# Designing an antibody Fv against a glutaredoxin-like domain

The target is a glutaredoxin-like domain from Pseudomonadota bacteria. The site of interest spans a helix, a neighbouring strand and the loops around them. The binder is an antibody Fv, made of one heavy and one light variable domain.

Target sequence: MMKVDPAIDLVVYGREACHLCEQMVQALKQHQSRLSFDFQVIDIDTDSQLVSRYNDKVPVLMSLSGQKEICRYYLDTSALDDYLASFR

Starting design: VH: EVQLVESGGGLVRPGRSLRLSCTVSGFRIRRSSLSWVRQAPGKGLEWISFIRVIVPGETKEYAASVKGRFTISRDDSKNIAYLQMNSLKTEDTAVYYCTRLRLTWISPDSGGEIFVWGQGTTVTVSS VL: DIQMTQSPSSLSASVGDRVTITCRTSQDISKNLAWYQQKPGKAPKLLIFDASLLQTGVPSRFSGSGSGTVFTLTISSLQPEDFAAYYCQQYKNSLLTFGQGTRLEIK

Backbone model:
């Protein structure tokens, strides 16, 4: 159901009090100044399946429409740019 | 290439209605959070409403000064957001800006900073 | 609602001066604060977000600091293009609020 054209495509799986999560979000906000995209952060602690999957492995930048991981821990701007270019 | 272009401003008498449009290019409003901010002549900035997308659906917020009178909406197929302004008062006289928000966390209680502004459209409410 | 108070309300300064503008909040907003610049007849633009992070394209003479209830915007060496109005904005919660503004004028 969520695969065909989700309203939110790019998400960060993260949690509060997470230094790397904060850094990835800050980098994404800076990158938004250069390229047109939106993202949101999902707090994994609100969903037990997400905790089971990602507990010590956040942050993760995901494409929900592409059902794939773009990068984790640190923003890979080349990977993000390649992903965004594939939807020209 | 991201642009927000407001339209629909004008002169209107108190008690009447007006609909502002915000035509968006360079991104899809379906995936974005938008807001309206106004500035009365010679005054500061006042946030008045936003619409954001969460899965599933959307949420809307309004400042107390306009709640019950103004309605924010969007037409995803046209990439246009709207502000329906009913029961207009002279105090509603302002430049109205369409803006793009960074609503980062998916939470009904969270806010965000504005990082893109339109050029504004002027609404004058006068007898 | 979270109330935002800027000080000073206006100030005059010369090119080359160091200027500090303060924003105080009625509640702890952590680092959820942005600063905007608005030149006459123009839309505002984002300068600083998350209290201290410089928006891409903003000159490095602008800086922000603070957390909790007191925040500052500093311009280290004023340039002629910096004479404008400045606003703080909190986004701790969904009812967004701005400070009343600070008008920076040439002396």
């Amino acid at each position: 159901m969520m695969k065909v054209d989700p309203a939110i495509d790019l998400v960060v799986y993260g949690r509060e009090a997470c230094h790397l999560c904060e850094q990835m979000v800050q980098a994404l906000k800076q990158h938004q100044s250069r390229l047109s995209f939106d993202f949101q952060v999902i707090d994994i602690d609100t969903d037990s399946q997400l905790v089971s999957r990602y507990n010590d492995k956040v942050p993760v930048l995901m494409s929900l429409s592409g059902q794939k991981e773009i990068c984790r821990y640190y923003l890979d701007t080349s990977a993000l740019d390649d992903y965004l270019a594939s939807f020209r | 290439e991201v642009q927000l272009v407001e339209s629909g401003g004008g002169l209107v008498r108190p008690g009447r209605s007006l609909r502002l449009s915000c035509t968006v290019s360079g991104f899809r409003i379906r995936r974005s959070s938008l807001s309206w901010v106004r500035q009365a002549p010679g005054k500061g900035l006042e946030w008045i409403s936003f619409i954001r997308v969460i899965v599933p659906g959307e949420t809307k917020e309004y400042a107390a000064s306009v709640k019950g009178r103004f309605t924010i909406s969007r037409d995803d197929s046209k990439n246009i957001a709207y502000l329906q302004m009913n029961s207009l008062k002279t105090e509603d006289t302002a430049v109205y800006y369409c803006t793009r928000l960074r609503l980062t966390w998916i939470s009904p209680d969270s806010g965000g900073e504005i990082f893109v502004w339109g050029q504004g459209t002027t609404v004058t409410v006068s007898s | 609602d979270i109330q935002m108070t800027q000080s000073p309300s206006s100030l005059s300064a010369s090119v080359g001066d160091r200027v500090t503008i303060t924003c105080r909040t009625s509640q702890d907003i952590s680092k959820n604060l942005a600063w905007y610049q608005q030149k006459p007849g123009k839309a505002p633009k984002l300068l600083i977000f998350d209290a201290s992070l410089l928006q891409t394209g903003v000159p490095s003479r602008f800086s922000g600091s603070g957390s909790g209830t007191v925040f500052t915007l500093t311009i280290s060496s004023l340039q002629p293009e910096d004479f404008a109005a400045y606003y703080c904005q909190q986004y701790k919660n969904s009812l967004l609020t701005f400070g009343q503004g600070t008008r920076l004028e040439i002396k």

Binder residues are labelled heavy or light, and numbering runs sequentially along each chain instead of following an antibody scheme. Each round makes one change to the template, the best design so far, and is judged against it. All structures and outcomes here are computed predictions, and real binding may differ.

## CDR-H3 and CDR-H1

Round 1 changes CDR-H3 with heavy L103->I. My read of the prediction is a probable gain in affinity. The leucine only grazes target F39 and Q40, whereas the isoleucine makes a backbone hydrogen bond to Q40. Side chains that branch at the beta carbon favor an extended backbone, which may help the loop line up with the target strand. Among other adjustments, heavy W105 gains contact with target R15, and heavy R102 loses its bond to the backbone of target K29. This variant becomes the template.

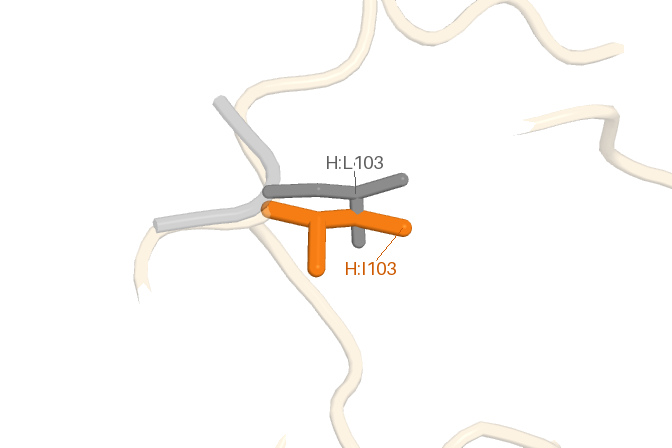
Heavy L103->I, with the old side chain gray and the new one orange; target residues, blue in these close-ups, are too distant to appear here. Throughout, dashed lines are the polar contacts of just the one model drawn; the text goes by what most predictions agree on, which may be fewer bonds.

Round 2 tries heavy E113->Y, also in CDR-H3. This variant is expected to bind much less tightly than the template. The glutamate forms a salt bridge with K29 on the target helix, and a neutral tyrosine cannot supply that charge. The variant has no reliably placed complex, so the missing bridge is only a plausible cause.

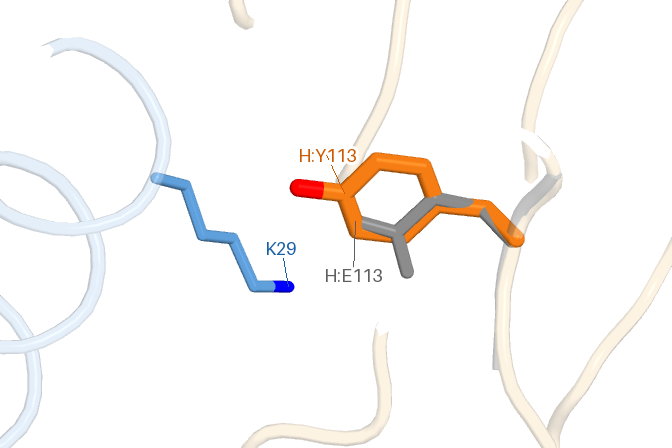
Heavy E113->Y beside target K29, with the variant laid onto the earlier design's pose.

For round 3, consider heavy S32->N in CDR-H1, which is predicted to worsen binding. The serine hydrogen bonds to target D38, while the longer asparagine hardly engages it. Heavy R100 also loses its salt bridge to D38. Asparagine can donate hydrogen bonds too, so the trouble is probably its size and geometry.

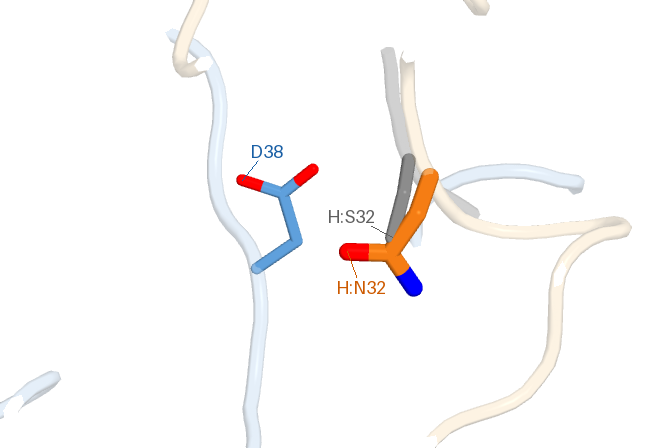
Heavy S32->N with target D38.

Round 4 returns to CDR-H3 with heavy R102->I. In terms of predicted binding, the variant is severely impaired. The arginine lies against target K29, despite their like charges, and hydrogen bonds to target Q32. Isoleucine removes the possible repulsion but has neither the reach nor the polar tip, which may matter more. The variant's placement is too uncertain for its contacts to be read.

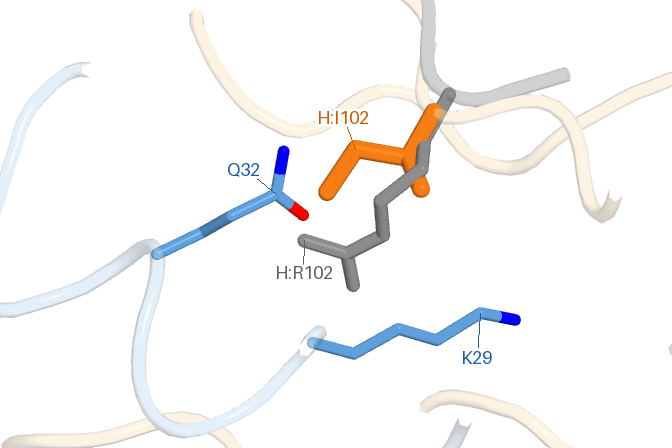
Heavy R102->I overlaid on the earlier design's pose, with target K29 and Q32.

## Along the target's strand and helix

Round 5 makes heavy I106->V in CDR-H3. I read the prediction as a likely rise in affinity. The isoleucine touches target M2, V4, Q40 and I42, and its backbone pairs with that of target V41. Valine, one carbon smaller, gives up M2 and V4 but keeps the contacts on the strand. Heavy P56 also leaves target K3.

Contact with the target's N-terminus thus seems dispensable, although the contacts do not show why the smaller residue does better. The template now carries heavy I103 and V106.

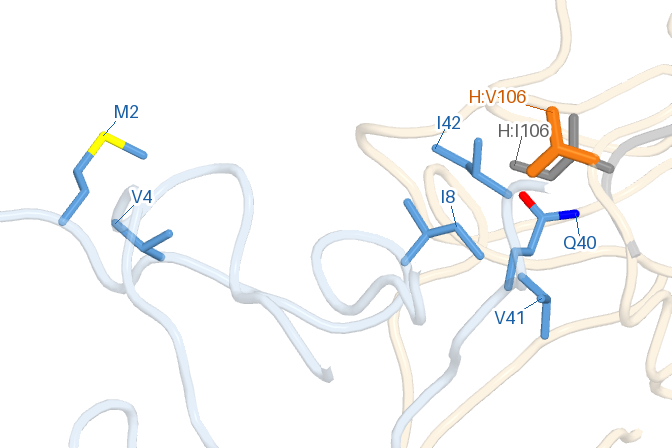
Heavy I106->V among target M2, V4, I8, Q40, V41 and I42.

Round 6 applies heavy E113->Y to this updated template. By the prediction, the variant should bind less tightly. The salt bridge to target K29 disappears, and the tyrosine finds no lasting partner. The binder shifts, gaining a bridge from heavy R31 to target D9 but losing hydrogen bonds to target S36, F37 and D38. The glutamate may therefore help to hold the whole binder in position.

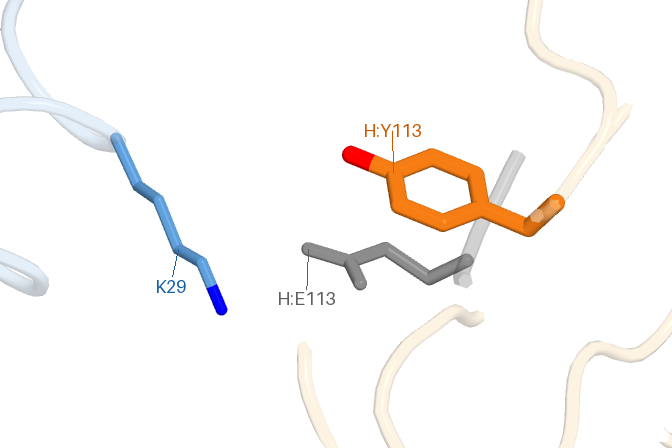
Heavy E113->Y with target K29.

In round 7, take heavy R102->S, which greatly worsens computed binding. Serine still hydrogen bonds to target Q32, but it no longer rests against K29. Farther away, heavy W105 loses target R15, and light T56 loses its bonds to target Q30. Together with the isoleucine result, this suggests that the position needs arginine's long reach, and that a bond to Q32 alone is not enough.

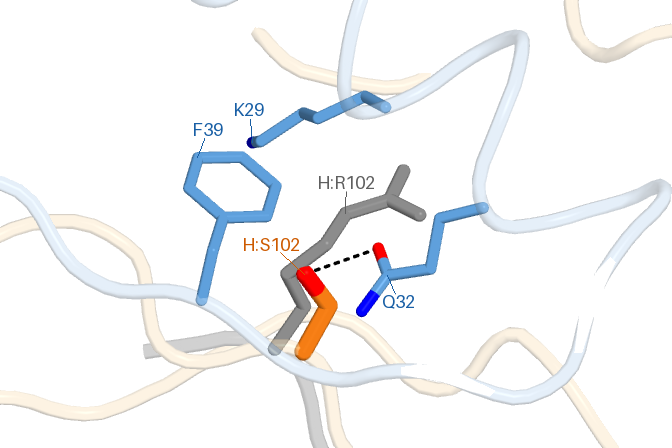
Heavy R102->S with target K29, Q32 and F39.

Round 8 introduces heavy I103->P. As for binding, the variant is predicted to be badly impaired. The isoleucine bonds to target Q40 through its backbone, whereas the proline variant yields no trustworthy arrangement on the target. Proline has no amide hydrogen and restricts backbone angles, so it probably disrupts the extended stretch that runs beside the target strand.

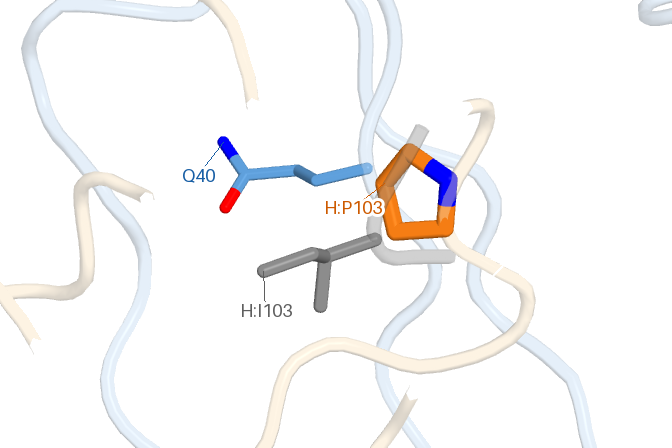
Heavy I103->P with target Q40.

## The target's helix and the loops facing CDR-H1

Round 9 moves to CDR-L2 with light D50->S. My reading is a large loss in predicted affinity. Like heavy E113, this aspartate forms a salt bridge with target K29. The neutral serine scarcely reaches the lysine, and heavy V106 also loses contact with target I42. One acidic partner for K29 apparently cannot do the work of both.

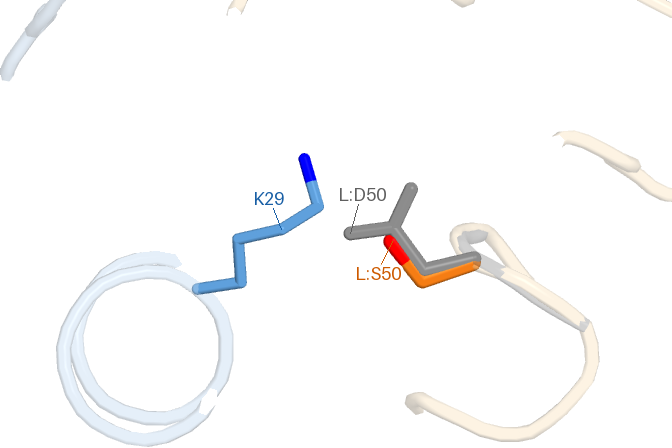
Light D50->S beside target K29, with the old binder laid onto the new pose.

Round 10 tests heavy E113->F. The variant is expected to bind far more weakly than the template. Phenylalanine gives up the bridge to target K29 and makes no stable contact of its own. The binder shifts and again loses its bonds to target S36, F37 and D38, although heavy R102 gains a salt bridge with D38. Aromatic rings fare poorly here with or without a hydroxyl, which points to the lost charge, the added bulk or both.

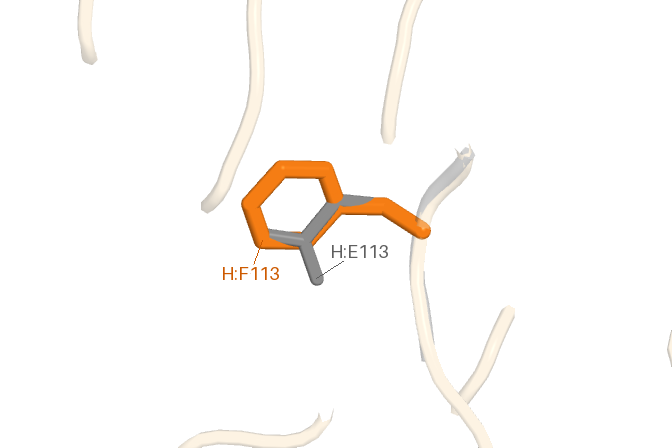
Heavy E113->F, with the old binder laid onto the new pose and no target residue near enough to draw.

For round 11, consider heavy S32->Y, which sharply worsens modelled binding. The serine's small hydroxyl group bonds to target D38. Tyrosine carries its hydroxyl at the far end of a large ring, and no dependable complex emerges for it. Since asparagine also does worse, limited room is a reasonable inference.

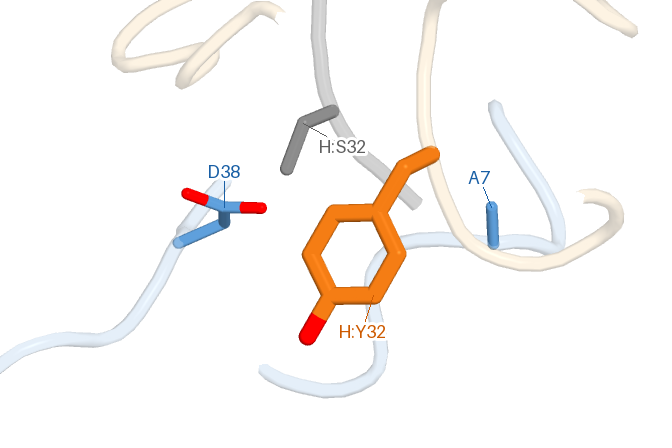
Heavy S32->Y with target A7 and D38.

Round 12 alters the adjacent CDR-H1 residue, heavy R31->L. Binding-wise, the variant is predicted to be strongly impaired. The arginine lies against target A7, in a loop that includes the acidic D5 and D9, while leucine touches target I8 instead. In CDR-H3, heavy R102, I103 and T104 lose hydrogen bonds to target Q32, Q40 and K29, respectively. A positive side chain may suit this acidic loop better, and a new hydrophobic contact need not repay losses elsewhere.

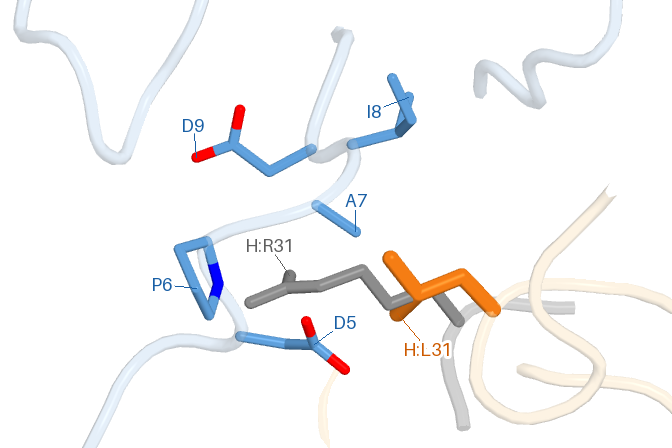
Heavy R31->L beside target D5, P6, A7, I8 and D9.

Round 13 makes light D50->N. I read this prediction as a steep drop in affinity. Asparagine touches target K29 and hydrogen bonds to target Q26, but the salt bridge is gone. The heavy chain's bonds to target S36, F37 and D38 go as well. Because asparagine is nearly the same size as aspartate, this comparison is good evidence that the negative charge itself matters.

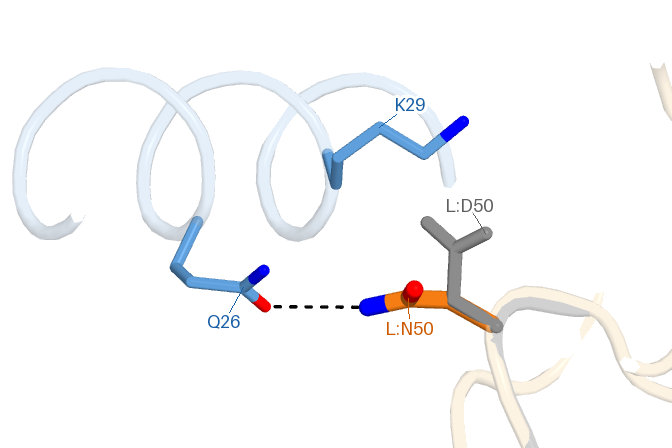
Light D50->N with target Q26 and K29, the old binder laid onto the new pose.

Round 14 tries heavy R28->H in CDR-H1. As modelled, this variant should hold the target less tightly than the template does. The arginine has no persistent target contact. Histidine settles against target D5, while heavy R31 loses its packing against target A7. The new contact may come at the expense of a more useful one nearby.

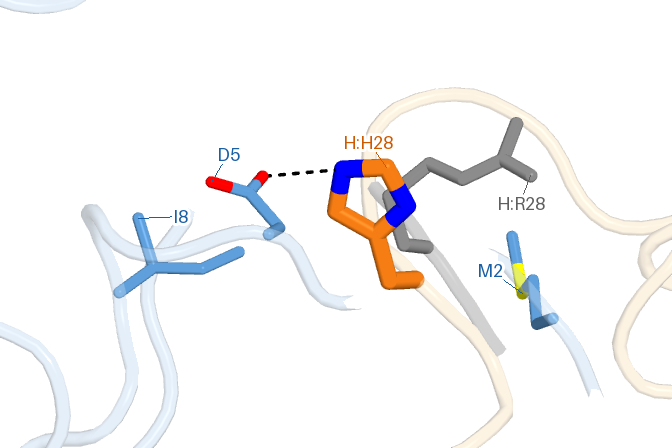
Heavy R28->H with target M2, D5 and I8.

## The light framework and the surrounding loops

In round 15, consider the framework change light F49->I, which is predicted to improve binding. Phenylalanine lies across target K29 and Q30. Isoleucine keeps only K29, and light L53 takes up contact with Q30. The smaller side chain may let the light chain fit the helix better.

The contacts explain the gain only in part, since light T56 loses its hydrogen bonds to target Q30 and heavy T104 loses its bond to target K29. Light I49 joins heavy I103 and V106 in the template.

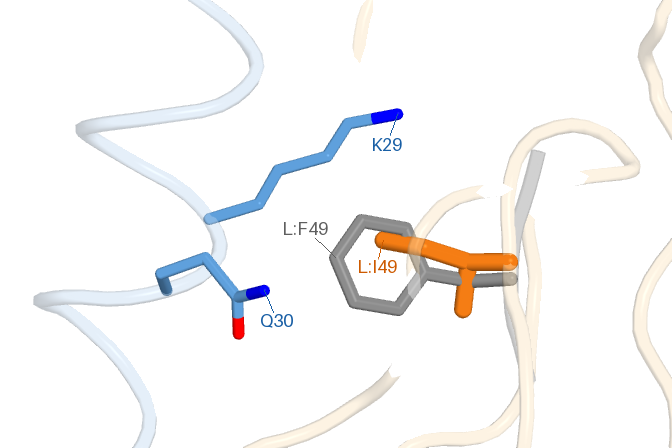
Light F49->I with target K29 and Q30.

Round 16 places light L95->P in CDR-L3. In predicted binding, the variant is essentially unchanged. Neither residue keeps in contact with the target, which may be why proline is tolerated here. A salt bridge appears between light K31 and target E22 without any clear benefit, and the template keeps its leucine.

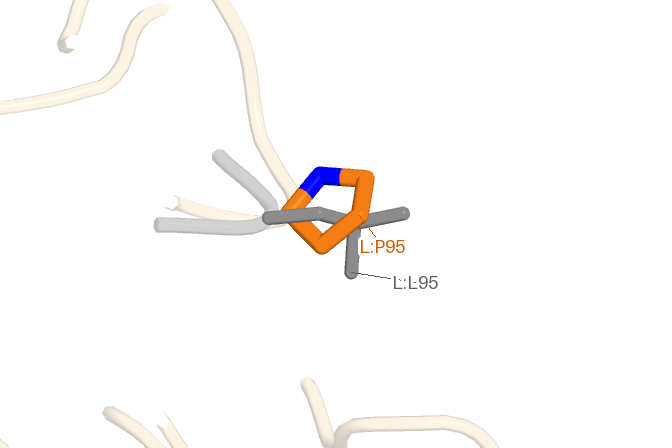
Light L95->P, with no target residue close enough to show.

Round 17 makes heavy I54->F in CDR-H2. My read is a large fall in computed affinity. Both side chains only brush target Q40, so their direct contacts do not explain the result. Elsewhere, heavy G26, R31 and S32 lose hydrogen bonds to target S36, A7 and D38, respectively. The larger ring might disturb how the binder's own loops fit together, but that remains a guess.

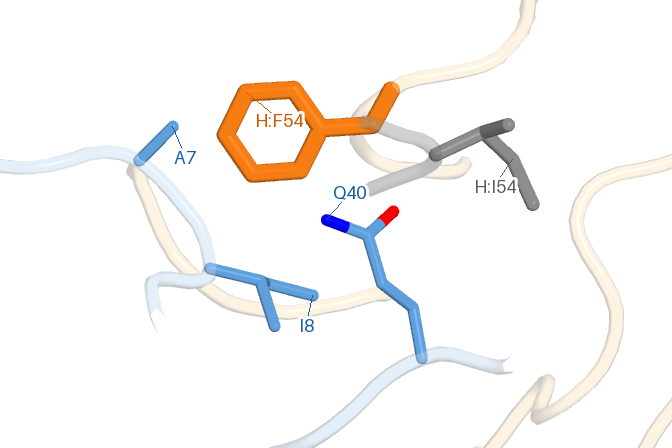
Heavy I54->F with target A7, I8 and Q40.

Round 18 tests heavy R28->T. This variant is expected to bind about as well as the template, and it is not carried forward. Neither arginine nor threonine has a steady partner on the target. Heavy G26, heavy S32 and light L54 lose hydrogen bonds to target S36, D38 and Q30, respectively, at no evident cost. The first two losses also accompany several weaker variants, so they are unlikely to account for those outcomes alone.

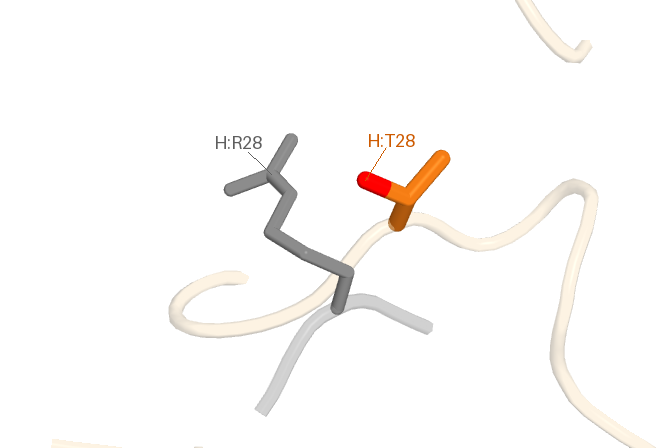
Heavy R28->T, with no target residue within drawing range.

## The interface as a whole

The best design is the template from round 15, carrying heavy L103->I / heavy I106->V / light F49->I. It is predicted to bind far better than the starting design, and confidence in its modelled interface is moderate.

Final design: VH: EVQLVESGGGLVRPGRSLRLSCTVSGFRIRRSSLSWVRQAPGKGLEWISFIRVIVPGETKEYAASVKGRFTISRDDSKNIAYLQMNSLKTEDTAVYYCTRLRITWVSPDSGGEIFVWGQGTTVTVSS VL: DIQMTQSPSSLSASVGDRVTITCRTSQDISKNLAWYQQKPGKAPKLLIIDASLLQTGVPSRFSGSGSGTVFTLTISSLQPEDFAAYYCQQYKNSLLTFGQGTRLEIK

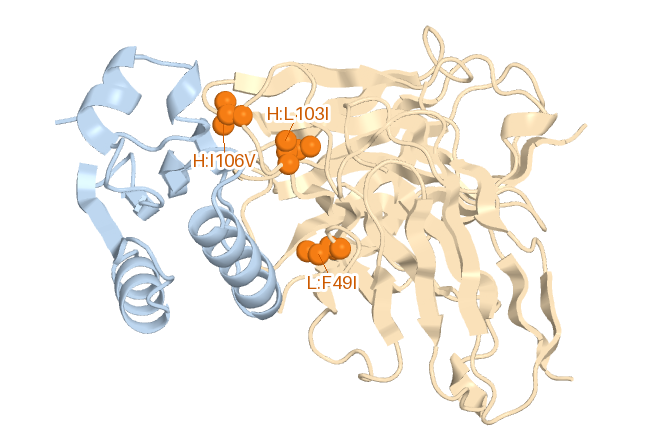
The whole final complex, with the target pale blue, the binder pale orange and the side chains that differ from the start as orange spheres.

Along the target strand, the predictions favor an extended CDR-H3 that bonds through its backbone to target Q40 and V41. Beta-branched residues suit it, with isoleucine at heavy 103 and the compact valine at heavy 106. Heavy T104 and W105 lie along the same stretch, and heavy V53 and V55 cover target I8, although no round tests these positions.

On the helix, the predictions favor surrounding target K29. That means acidic side chains at both heavy 113 and light 50, a long arginine at heavy 102 that also reaches target Q32, and isoleucine in preference to phenylalanine at light 49. At the target's loops, they favor a small serine at heavy 32, which shares target D38 with heavy R100, and an arginine at heavy 31, which bridges to target D5 in the final design.

The changes to avoid, on these predictions, are neutralizing either acidic partner of target K29, shortening heavy R31 or R102, and putting proline at heavy 103. Larger residues at heavy 32, phenylalanine at heavy 54 and histidine at heavy 28 are also disfavored.